The target is a PepSY domain-containing protein from Novosphingobium: MAVPALAQADRFAADPRLDNKADSYGVSSRQAAHKCVAAAEDAAKTARFTGVEVIGIKTVERKSDGYEIEGWIRVSGGGPEWRDNAPARGSFECEISRGKIVDLDFDEISGL

The starting antibody Fv, with VH and VL each numbered sequentially: VH: EVQLEESGPELVRPGTSVKISCKASGYTFTSYHTGWVKQRPGHGFEWIGDIFVKVLFVTNNEKFRGKAILTADTSSSTAYMQLSSLTSEDSAVYFCARLNRKIGELDYWGQGTSVTVSS VL: DIVLTQAAFSNPVTLGASASISCRSSKSLQDDDGNTYLYWYLQKPGQSPQLLIYQASNRFSGAPDRFSGSGSGTDFTLRISRVEAEDVGVYYCAQNLRVPYTFGGGTKLEIK

The predicted pose of the binder on its target:
């Protein structure tokens, strides 16, 4: 049974690249990943995709003032191609600086 | 020249809503966060939150969650803040400002919008 | 939340003299790389705030060179050499090391 936004946090609870160790800005890699996942899914929903799911974390890179999170995302719905319910898969790249998303880009998903 | 032009003063009744606009010019609106700050006479400044316009992602001060809703229209280079369920505590001057990532802070500010909530 | 404390009024100064305004933070504003996220604003009567000093000691574009900032960790000072009549207003310190961003209560510059 899926649970709200906290379940997304729990969904990545065992990922060895994420921890709860806060940086100098009070932000852990786990918190950064949760923000990036939420933002990626929100952006896809705003682009009118109806099936949106971040399916995994690809990379976690610590930067001097934050993090760069890459993840895998799956979307569906919206166009003639998606009327057969085939999912489209791609990636996102999210940059966190002192607890705030400062960049978010997608790759291999048309419409994003 | 960087400019942020806010909408005019509002005189409103308790329990209603108001929406303040902030039109940006002189810079690439989608490349910056737009922040909002409340100033009450004698109470200093309170940061309300900001919106990263590129992807319309909002970071709220928890104190204002549910009170202030931040949005933006990229086609008109305009940020908006809607204040709901107004009370006398919401009477204030509200500023929008641009977050400059290089210096890490709000560098250019709008002229402020006065909101007066009266019965 | 990080609390910034300022006295409500400066010690009165005569035109042409120096003034100092203090700000104390409840927590260190310095990160592991030595950057300090303390900022100074001036709000002149009837105007919006203008940024004077960023990251504790750097003068923002357009700020007169008689303004300088110093301090680290939790204790910070804005110094105004050769105070002029147009310097009248309220001076605020601000931090954005951590969300929520916070401001000091402001110090009104008094000229006598």
């Amino acid at each position: 049974m899926a649970v709200p936004a906290l379940a997304q946090a729990d969904r990545f609870a065992a990922d060895p690249r994420l921890d709860n160790k806060a940086d100098s800005y009070g932000v852990s890699s786990r918190q950064a990943a949760h923000k990036c996942v939420a933002a990626a899914e929100d952006a896809a929903k705003t682009a009118r995709f109806t099936g949106v799911e971040v399916i995994g974390i690809k990379t976690v890179e610590r930067k001097s003032d934050g993090y760069e999170i890459e993840g895998w995302i799956r979307v569906s719905g919206g166009g003639p191609e998606w009327r057969d319910n085939a999912p489209a898969r791609g990636s996102f790249e999210c940059e966190i600086s002192r607890g705030k998303i400062v960049d978010l880009d997608f790759d291999e998903i048309s419409g994003l | 020249e960087v400019q942020l032009e806010e909408s005019g003063p509002e005189l409103v009744r308790p329990g209603t809503s108001v929406k303040i606009s902030c039109k940006a010019s002189g810079y690439t609106f989608t490349s910056y966060h737009t922040g909002w700050v409340k100033q009450r006479p004698g109470h200093g400044f309170e940061w309300i939150g900001d919106i990263f316009v590129k992807v319309l992602f909002v970071t709220n001060n928890e104190k204002f969650r549910g009170k202030a809703i931040l949005t933006a229209d990229t086609s008109s280079s305009t940020a908006y803040m809607q204040l709901s369920s107004l009370t006398s505590e919401d009477s204030a001057v509200y500023f929008c400002a641009r977050l400059n990532r290089k210096i890490g802070e709000l560098d250019y500010w709008g002229q402020g919008t006065s909101v007066t909530v009266s019965s | 939340d990080i609390v910034l404390t300022q006295a409500a009024f400066s010690n009165p100064v005569t035109l042409g003299a120096s003034a100092s305004i203090s700000c104390r933070s409840s927590k260190s504003l310095q990160d592991d790389d030595g950057n300090t996220y303390l900022y100074w604003y001036l709000q002149k009567p009837g105007q919006s705030p203008q940024l004077l000093i960023y990251q504790a000691s750097n003068r923002f574009s357009g700020a007169p060179d008689r303004f300088s900032g110093s301090g680290s960790g939790t204790d910070f000072t804005l110094r105004i050499s050769r105070v002029e009549a147009e310097d009248v207003g309220v001076y605020y310190c601000a931090q954005n090391l951590r969300v929520p961003y916070t401001f000091g209560g402001g110090t009104k510059l008094e000229i006598k």

Every structure and outcome here is a computed prediction, not a laboratory measurement.

## Variant 1: VH D50Q and F57T

It would seem that VH D50Q with VH F57T leaves predicted affinity far lower. In the starting design, VH D50 forms a salt bridge with target K100, and VH F57 lies against target A39 and I101. The variant cannot be placed reliably on the target; losing either the charge or the ring could be responsible.

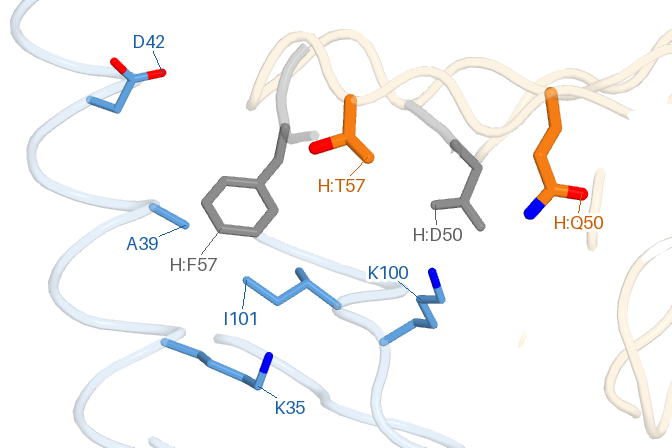
VH F57T and D50Q near target A39, K100 and I101, with old side chains gray, new ones orange and target residues blue. Each close-up shows one of several predicted models, with close polar atoms joined by dashes; a bond that most other predictions lack is treated as absent in the text.

## Variant 2: VH F57W and VL N96D

VH F57W with VL N96D makes the Fv a stronger predicted binder. The larger ring keeps target A39 and I101 and reaches A38 on the helix, while the aspartate turns a hydrogen bond with target R98 into a salt bridge. Either may help, and both enter the running best.

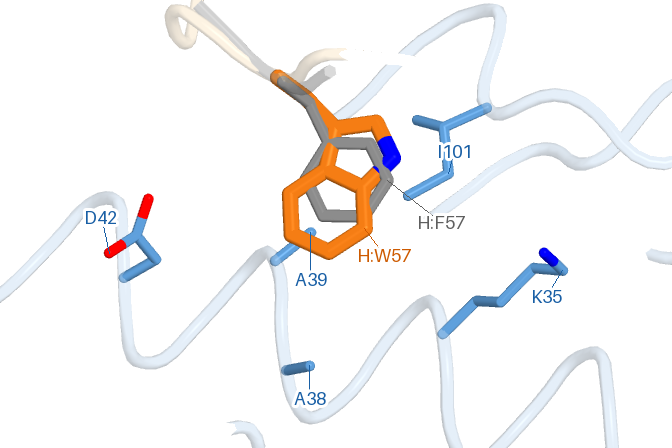
VH F57W near target A38, A39 and I101.

## Variant 3: VH R101K

In the presence of VH R101K, modelled binding appears essentially unaffected. This CDR-H3 arginine only grazes target V102, whereas lysine hydrogen-bonds to that residue's backbone. The new bond brings no evident benefit, and the running best stands.

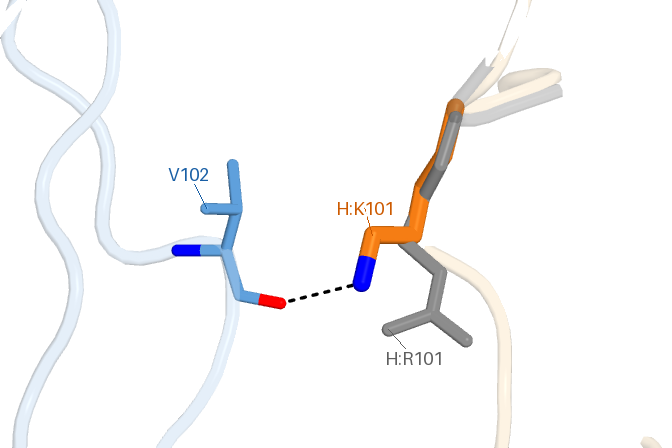
VH R101K beside target V102.

## Variant 4: VL Y37E and V99L

With VL Y37E and V99L applied, binding is predicted to improve. Glutamate preserves the tyrosine's packing against target Y25 and R98, adding a hydrogen bond to the first and a salt bridge to the second. In CDR-L3, leucine touches target G99 where valine touched K100. Both are carried forward, though this comparison cannot divide the credit.

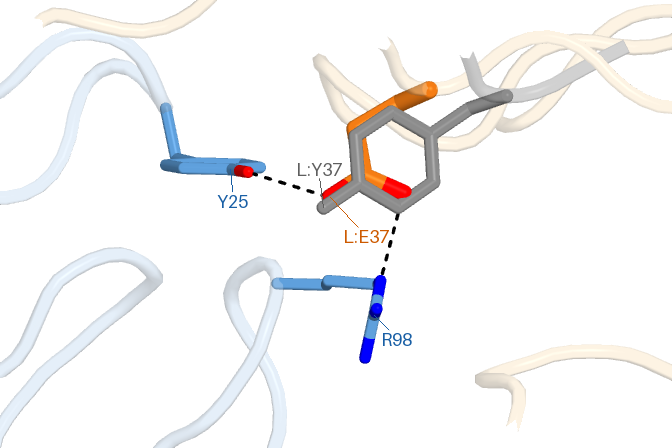
VL Y37E beside target Y25 and R98.

## Variant 5: VH F52Y and VL D32L

The verdict on VH F52Y with VL D32L: predicted binding is far worse. VH F52 rests on target V102 and D103, and VL D32 hydrogen-bonds to target S24. No dependable pose emerges, so crowding by the added hydroxyl and loss of the aspartate's hydrogen bonding remain conjectures. Neither mutation is kept.

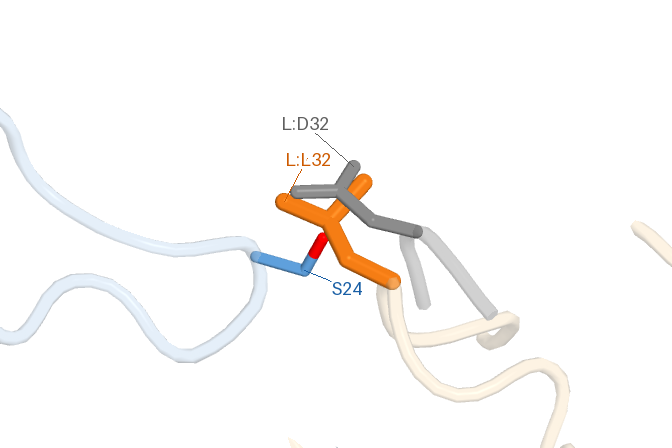
VL D32L near target S24, superimposed on the running best's pose.

## Variant 6: VH R101Y and VL L99Q

It would seem that VH R101Y with VL L99Q leaves predicted affinity about where it was. In the current running best, VH R101 forms salt bridges with target E95 and D103. Tyrosine gives these up, still touches target V102 and gains a backbone hydrogen bond with target R98. Glutamine trades packing on target G99 for a bond to its backbone. Gains may offset losses, and the running best is unchanged.

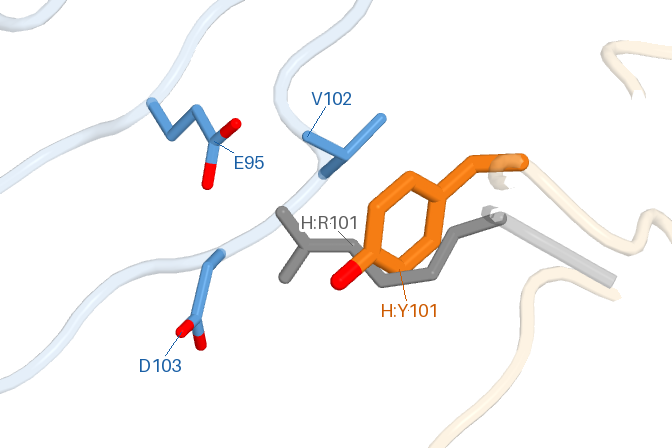
VH R101Y near target E95, V102 and D103.

## Variant 7: VL D32G and L99T

VL D32G with VL L99T leaves a much weaker predicted binder. Glycine loses the hydrogen bonds to target S24, and threonine makes no lasting contact where leucine met target G99. Neighbouring packing on target K100 and Y25 also thins. The pair is dropped; both variants replacing VL D32 fare badly, although neither isolates it.

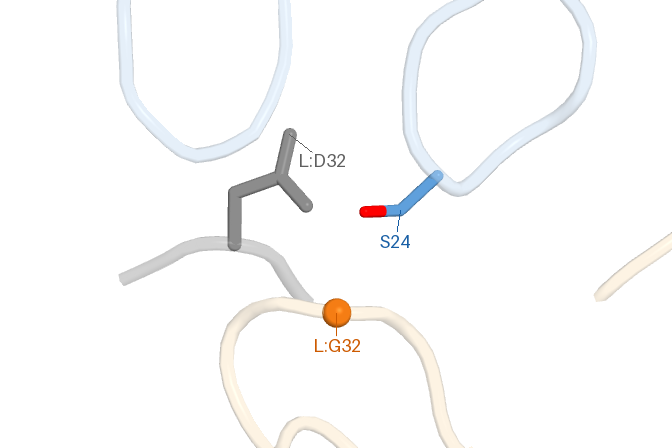
VL D32G beside target S24.

## Variant 8: VH H33R and K54Y

In the presence of VH H33R and K54Y, computed binding appears greatly diminished. VH H33 hydrogen-bonds to the backbone of target I101, and VH K54 pairs with target D103 and D105. Tyrosine cannot supply that charge and arginine may be too long, but there is no trustworthy pose to check either idea. Both are discarded.

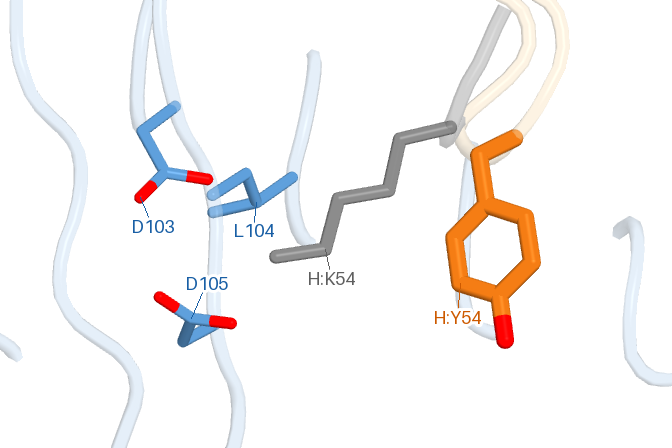
VH K54Y near target D103, L104 and D105, superimposed on the running best's pose.

## Variant 9: VH W57F

With VH W57F applied, binding is expected to fall sharply. Phenylalanine still meets target A39 and I101 but no longer reaches A38. This lone reversion isolates the tryptophan, whose advantage probably lies in covering more of the helix's nonpolar surface. Tryptophan stays.

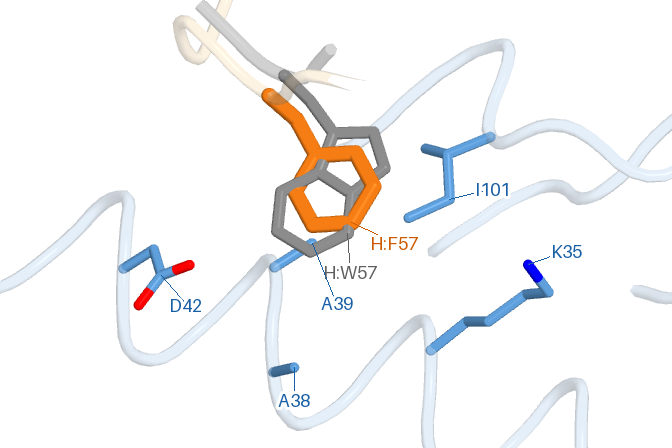
VH W57F near target A38, A39 and I101.

## Variant 10: VH W57Y and VL L97I

For VH W57Y with VL L97I, the prediction is worse binding. Tyrosine, like phenylalanine, misses target A38, while isoleucine keeps the leucine's contact with target Y25. The smaller ring is the likelier cause, and neither mutation is retained.

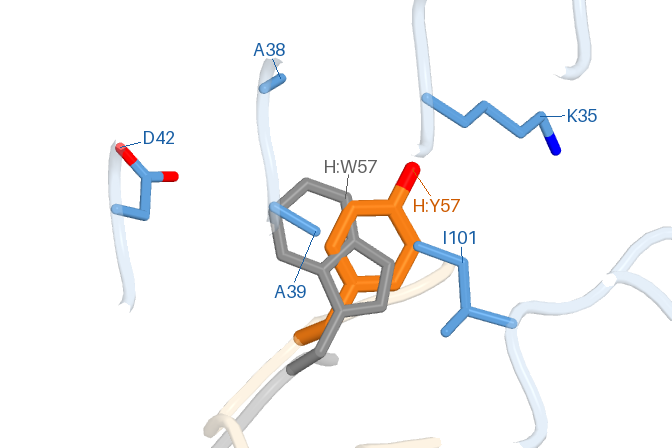
VH W57Y near target A38, A39 and I101.

## Variant 11: VH D50N and VL Y39H

It would seem that VH D50N with VL Y39H leaves predicted affinity far lower. The variant has no reliable placement and is set aside. VL Y39 only brushes target R98, so suspicion falls on neutralizing VH D50, the salt-bridge partner of target K100.

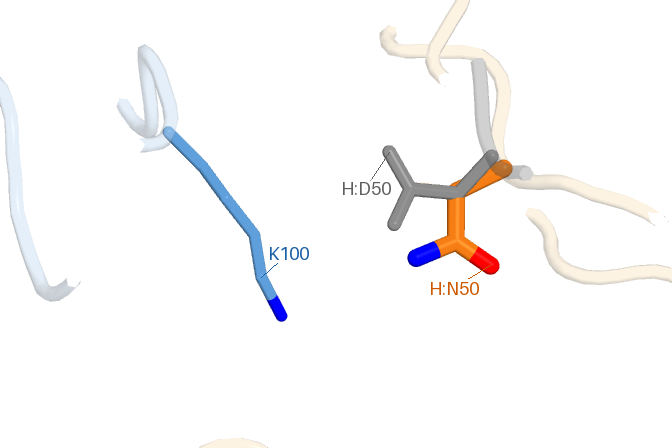
VH D50N beside target K100.

## Variant 12: VL D33F

VL D33F leaves an about equally good predicted binder. Aspartate and phenylalanine both lie against target S64, suggesting that this CDR-L1 position tolerates very different chemistry. VL Y101 gains a hydrogen bond to target K100, but the running best holds.

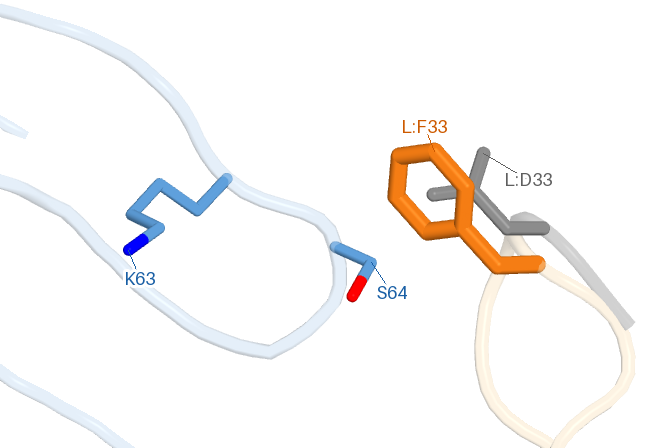
VL D33F near target K63 and S64.

## Variant 13: VH R101K and VL E37Y

In the presence of VH R101K and VL E37Y, modelled binding appears enhanced, and both join the running best. Lysine makes no stable contact, surrendering the salt bridges to target E95 and D103. The restored tyrosine touches target R98 without glutamate's charge pairing. Elsewhere, VL D96 regains a backbone hydrogen bond with target R98, and VL Y101 bonds to target K100.

These contacts do not readily explain the gain. However, this design differs from variant 3 only by VL V99L, which indirectly supports that leucine.

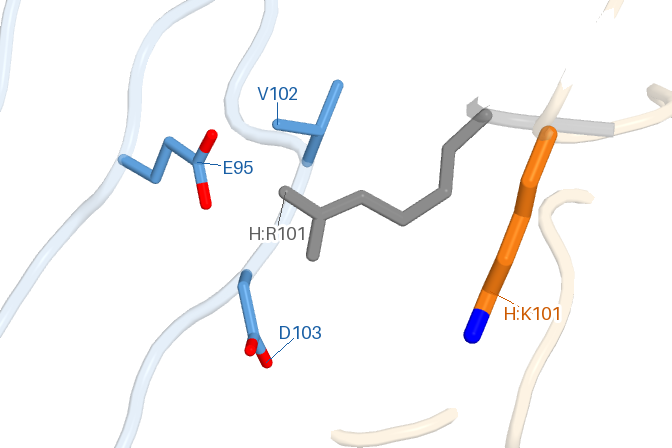
VH R101K near target E95, V102 and D103.

## Variant 14: VH S31D

With VH S31D applied, predicted binding is reduced. Neither side chain at this CDR-H1 position holds a contact with the target, although VH F52 loses touch with target I101. The cause is unclear and may be indirect. Serine stays.

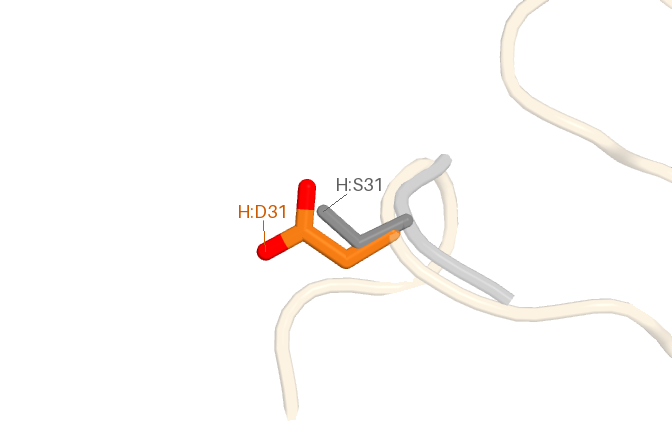
VH S31D, with no target residue close enough to draw.

## Variant 15: VH G104L

Here is how VH G104L fares: it is predicted to bind better. Glycine scarcely reaches target R98, whereas leucine settles against target V102, plausibly burying more nonpolar surface under CDR-H3. VL Y37 also recovers its packing with target Y25. This becomes the running best.

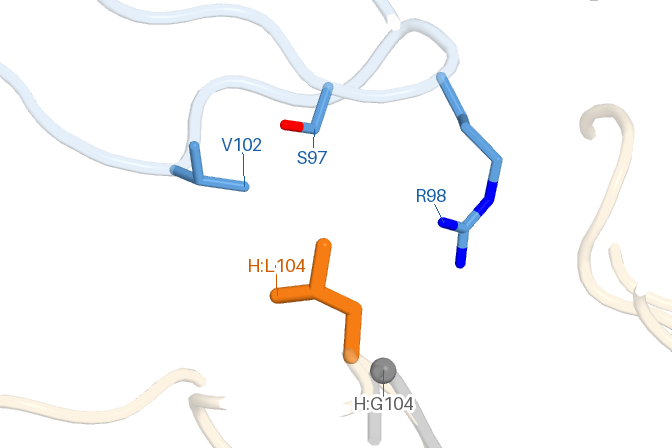
VH G104L near target S97, R98 and V102.

## Variant 16: VH D50E and W57I

It would seem that VH D50E with VH W57I leaves computed affinity far lower. Glutamate keeps the salt bridge to target K100 but loses the packing there. Tryptophan spans target K35, A38, A39 and I101, while isoleucine reaches only A39. That shrinkage fits the earlier losses at this position, though glutamate may contribute. Both are dropped.

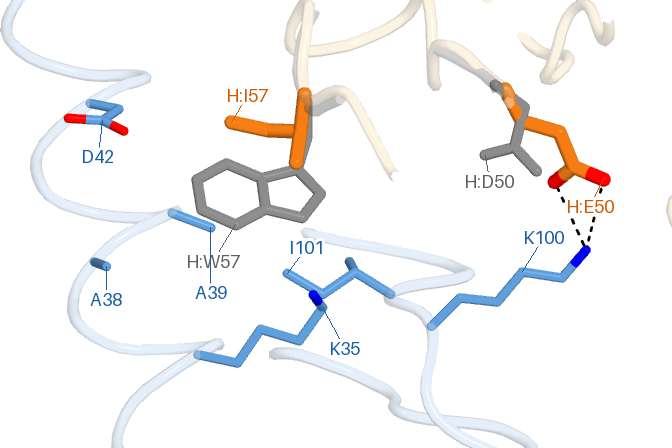
VH W57I and D50E near target K35, A38, A39, K100 and I101.

## Variant 17: VL L97A and Y101I

VL L97A with VL Y101I leaves a far weaker predicted binder. Both CDR-L3 side chains shrink: alanine only skims target Y25, and isoleucine loses the tyrosine's hydrogen bond and close packing with target K100. VH L104 also slips off target V102. New contacts elsewhere apparently fail to compensate, and the running best stands.

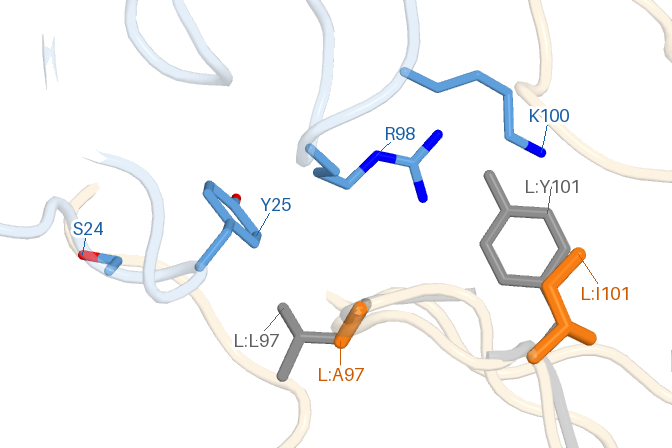
VL L97A and Y101I near target Y25, R98 and K100.

## What this target wants

The overall best is variant 15, carrying VH F57W, R101K and G104L with VL N96D and V99L. It is predicted to bind far better than the start, through a confidently modelled interface.

Its sequence: VH: EVQLEESGPELVRPGTSVKISCKASGYTFTSYHTGWVKQRPGHGFEWIGDIFVKVLWVTNNEKFRGKAILTADTSSSTAYMQLSSLTSEDSAVYFCARLNKKILELDYWGQGTSVTVSS VL: DIVLTQAAFSNPVTLGASASISCRSSKSLQDDDGNTYLYWYLQKPGQSPQLLIYQASNRFSGAPDRFSGSGSGTDFTLRISRVEAEDVGVYYCAQDLRLPYTFGGGTKLEIK

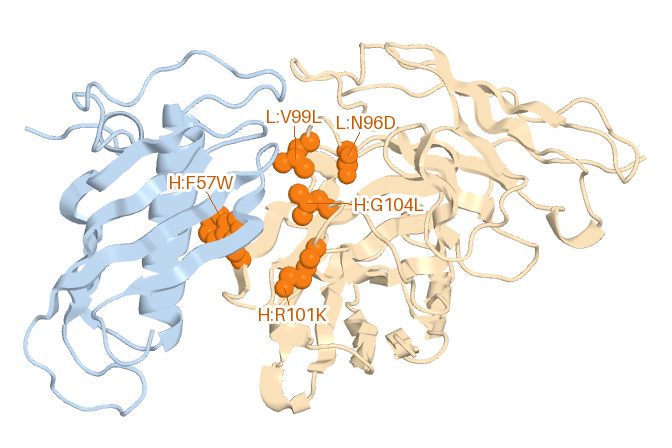
The final complex, with the target pale blue, the binder pale orange and side chains that differ from the start as orange spheres.

The predictions favor generous nonpolar coverage of the target's helix and neighbouring strand. The clearest cases are tryptophan at VH 57, over target K35, A38, A39 and I101, and leucine at VH 104, against target V102. Leucine at VL 99, beside target G99 and K100, has indirect support.

Around this packing they favor complementary charges: VH D50 for target K100, VH K54 for target D103 and D105, and VL D96 for target R98. They also favor keeping the rings of VH H33, VH F52 and VL Y101 along the strand, with polar VL D32 and nonpolar VL L97 at target S24 and Y25. These preferences rest on paired mutations and are less certain.

The changes to avoid, by these predictions, are smaller side chains at VH 57, neutral amides at VH 50, aspartate at VH 31 and trimming of the CDR-L3 contacts. Extra salt bridges are not automatically rewarded, since the best design does without those available to VH 101 and VL 37.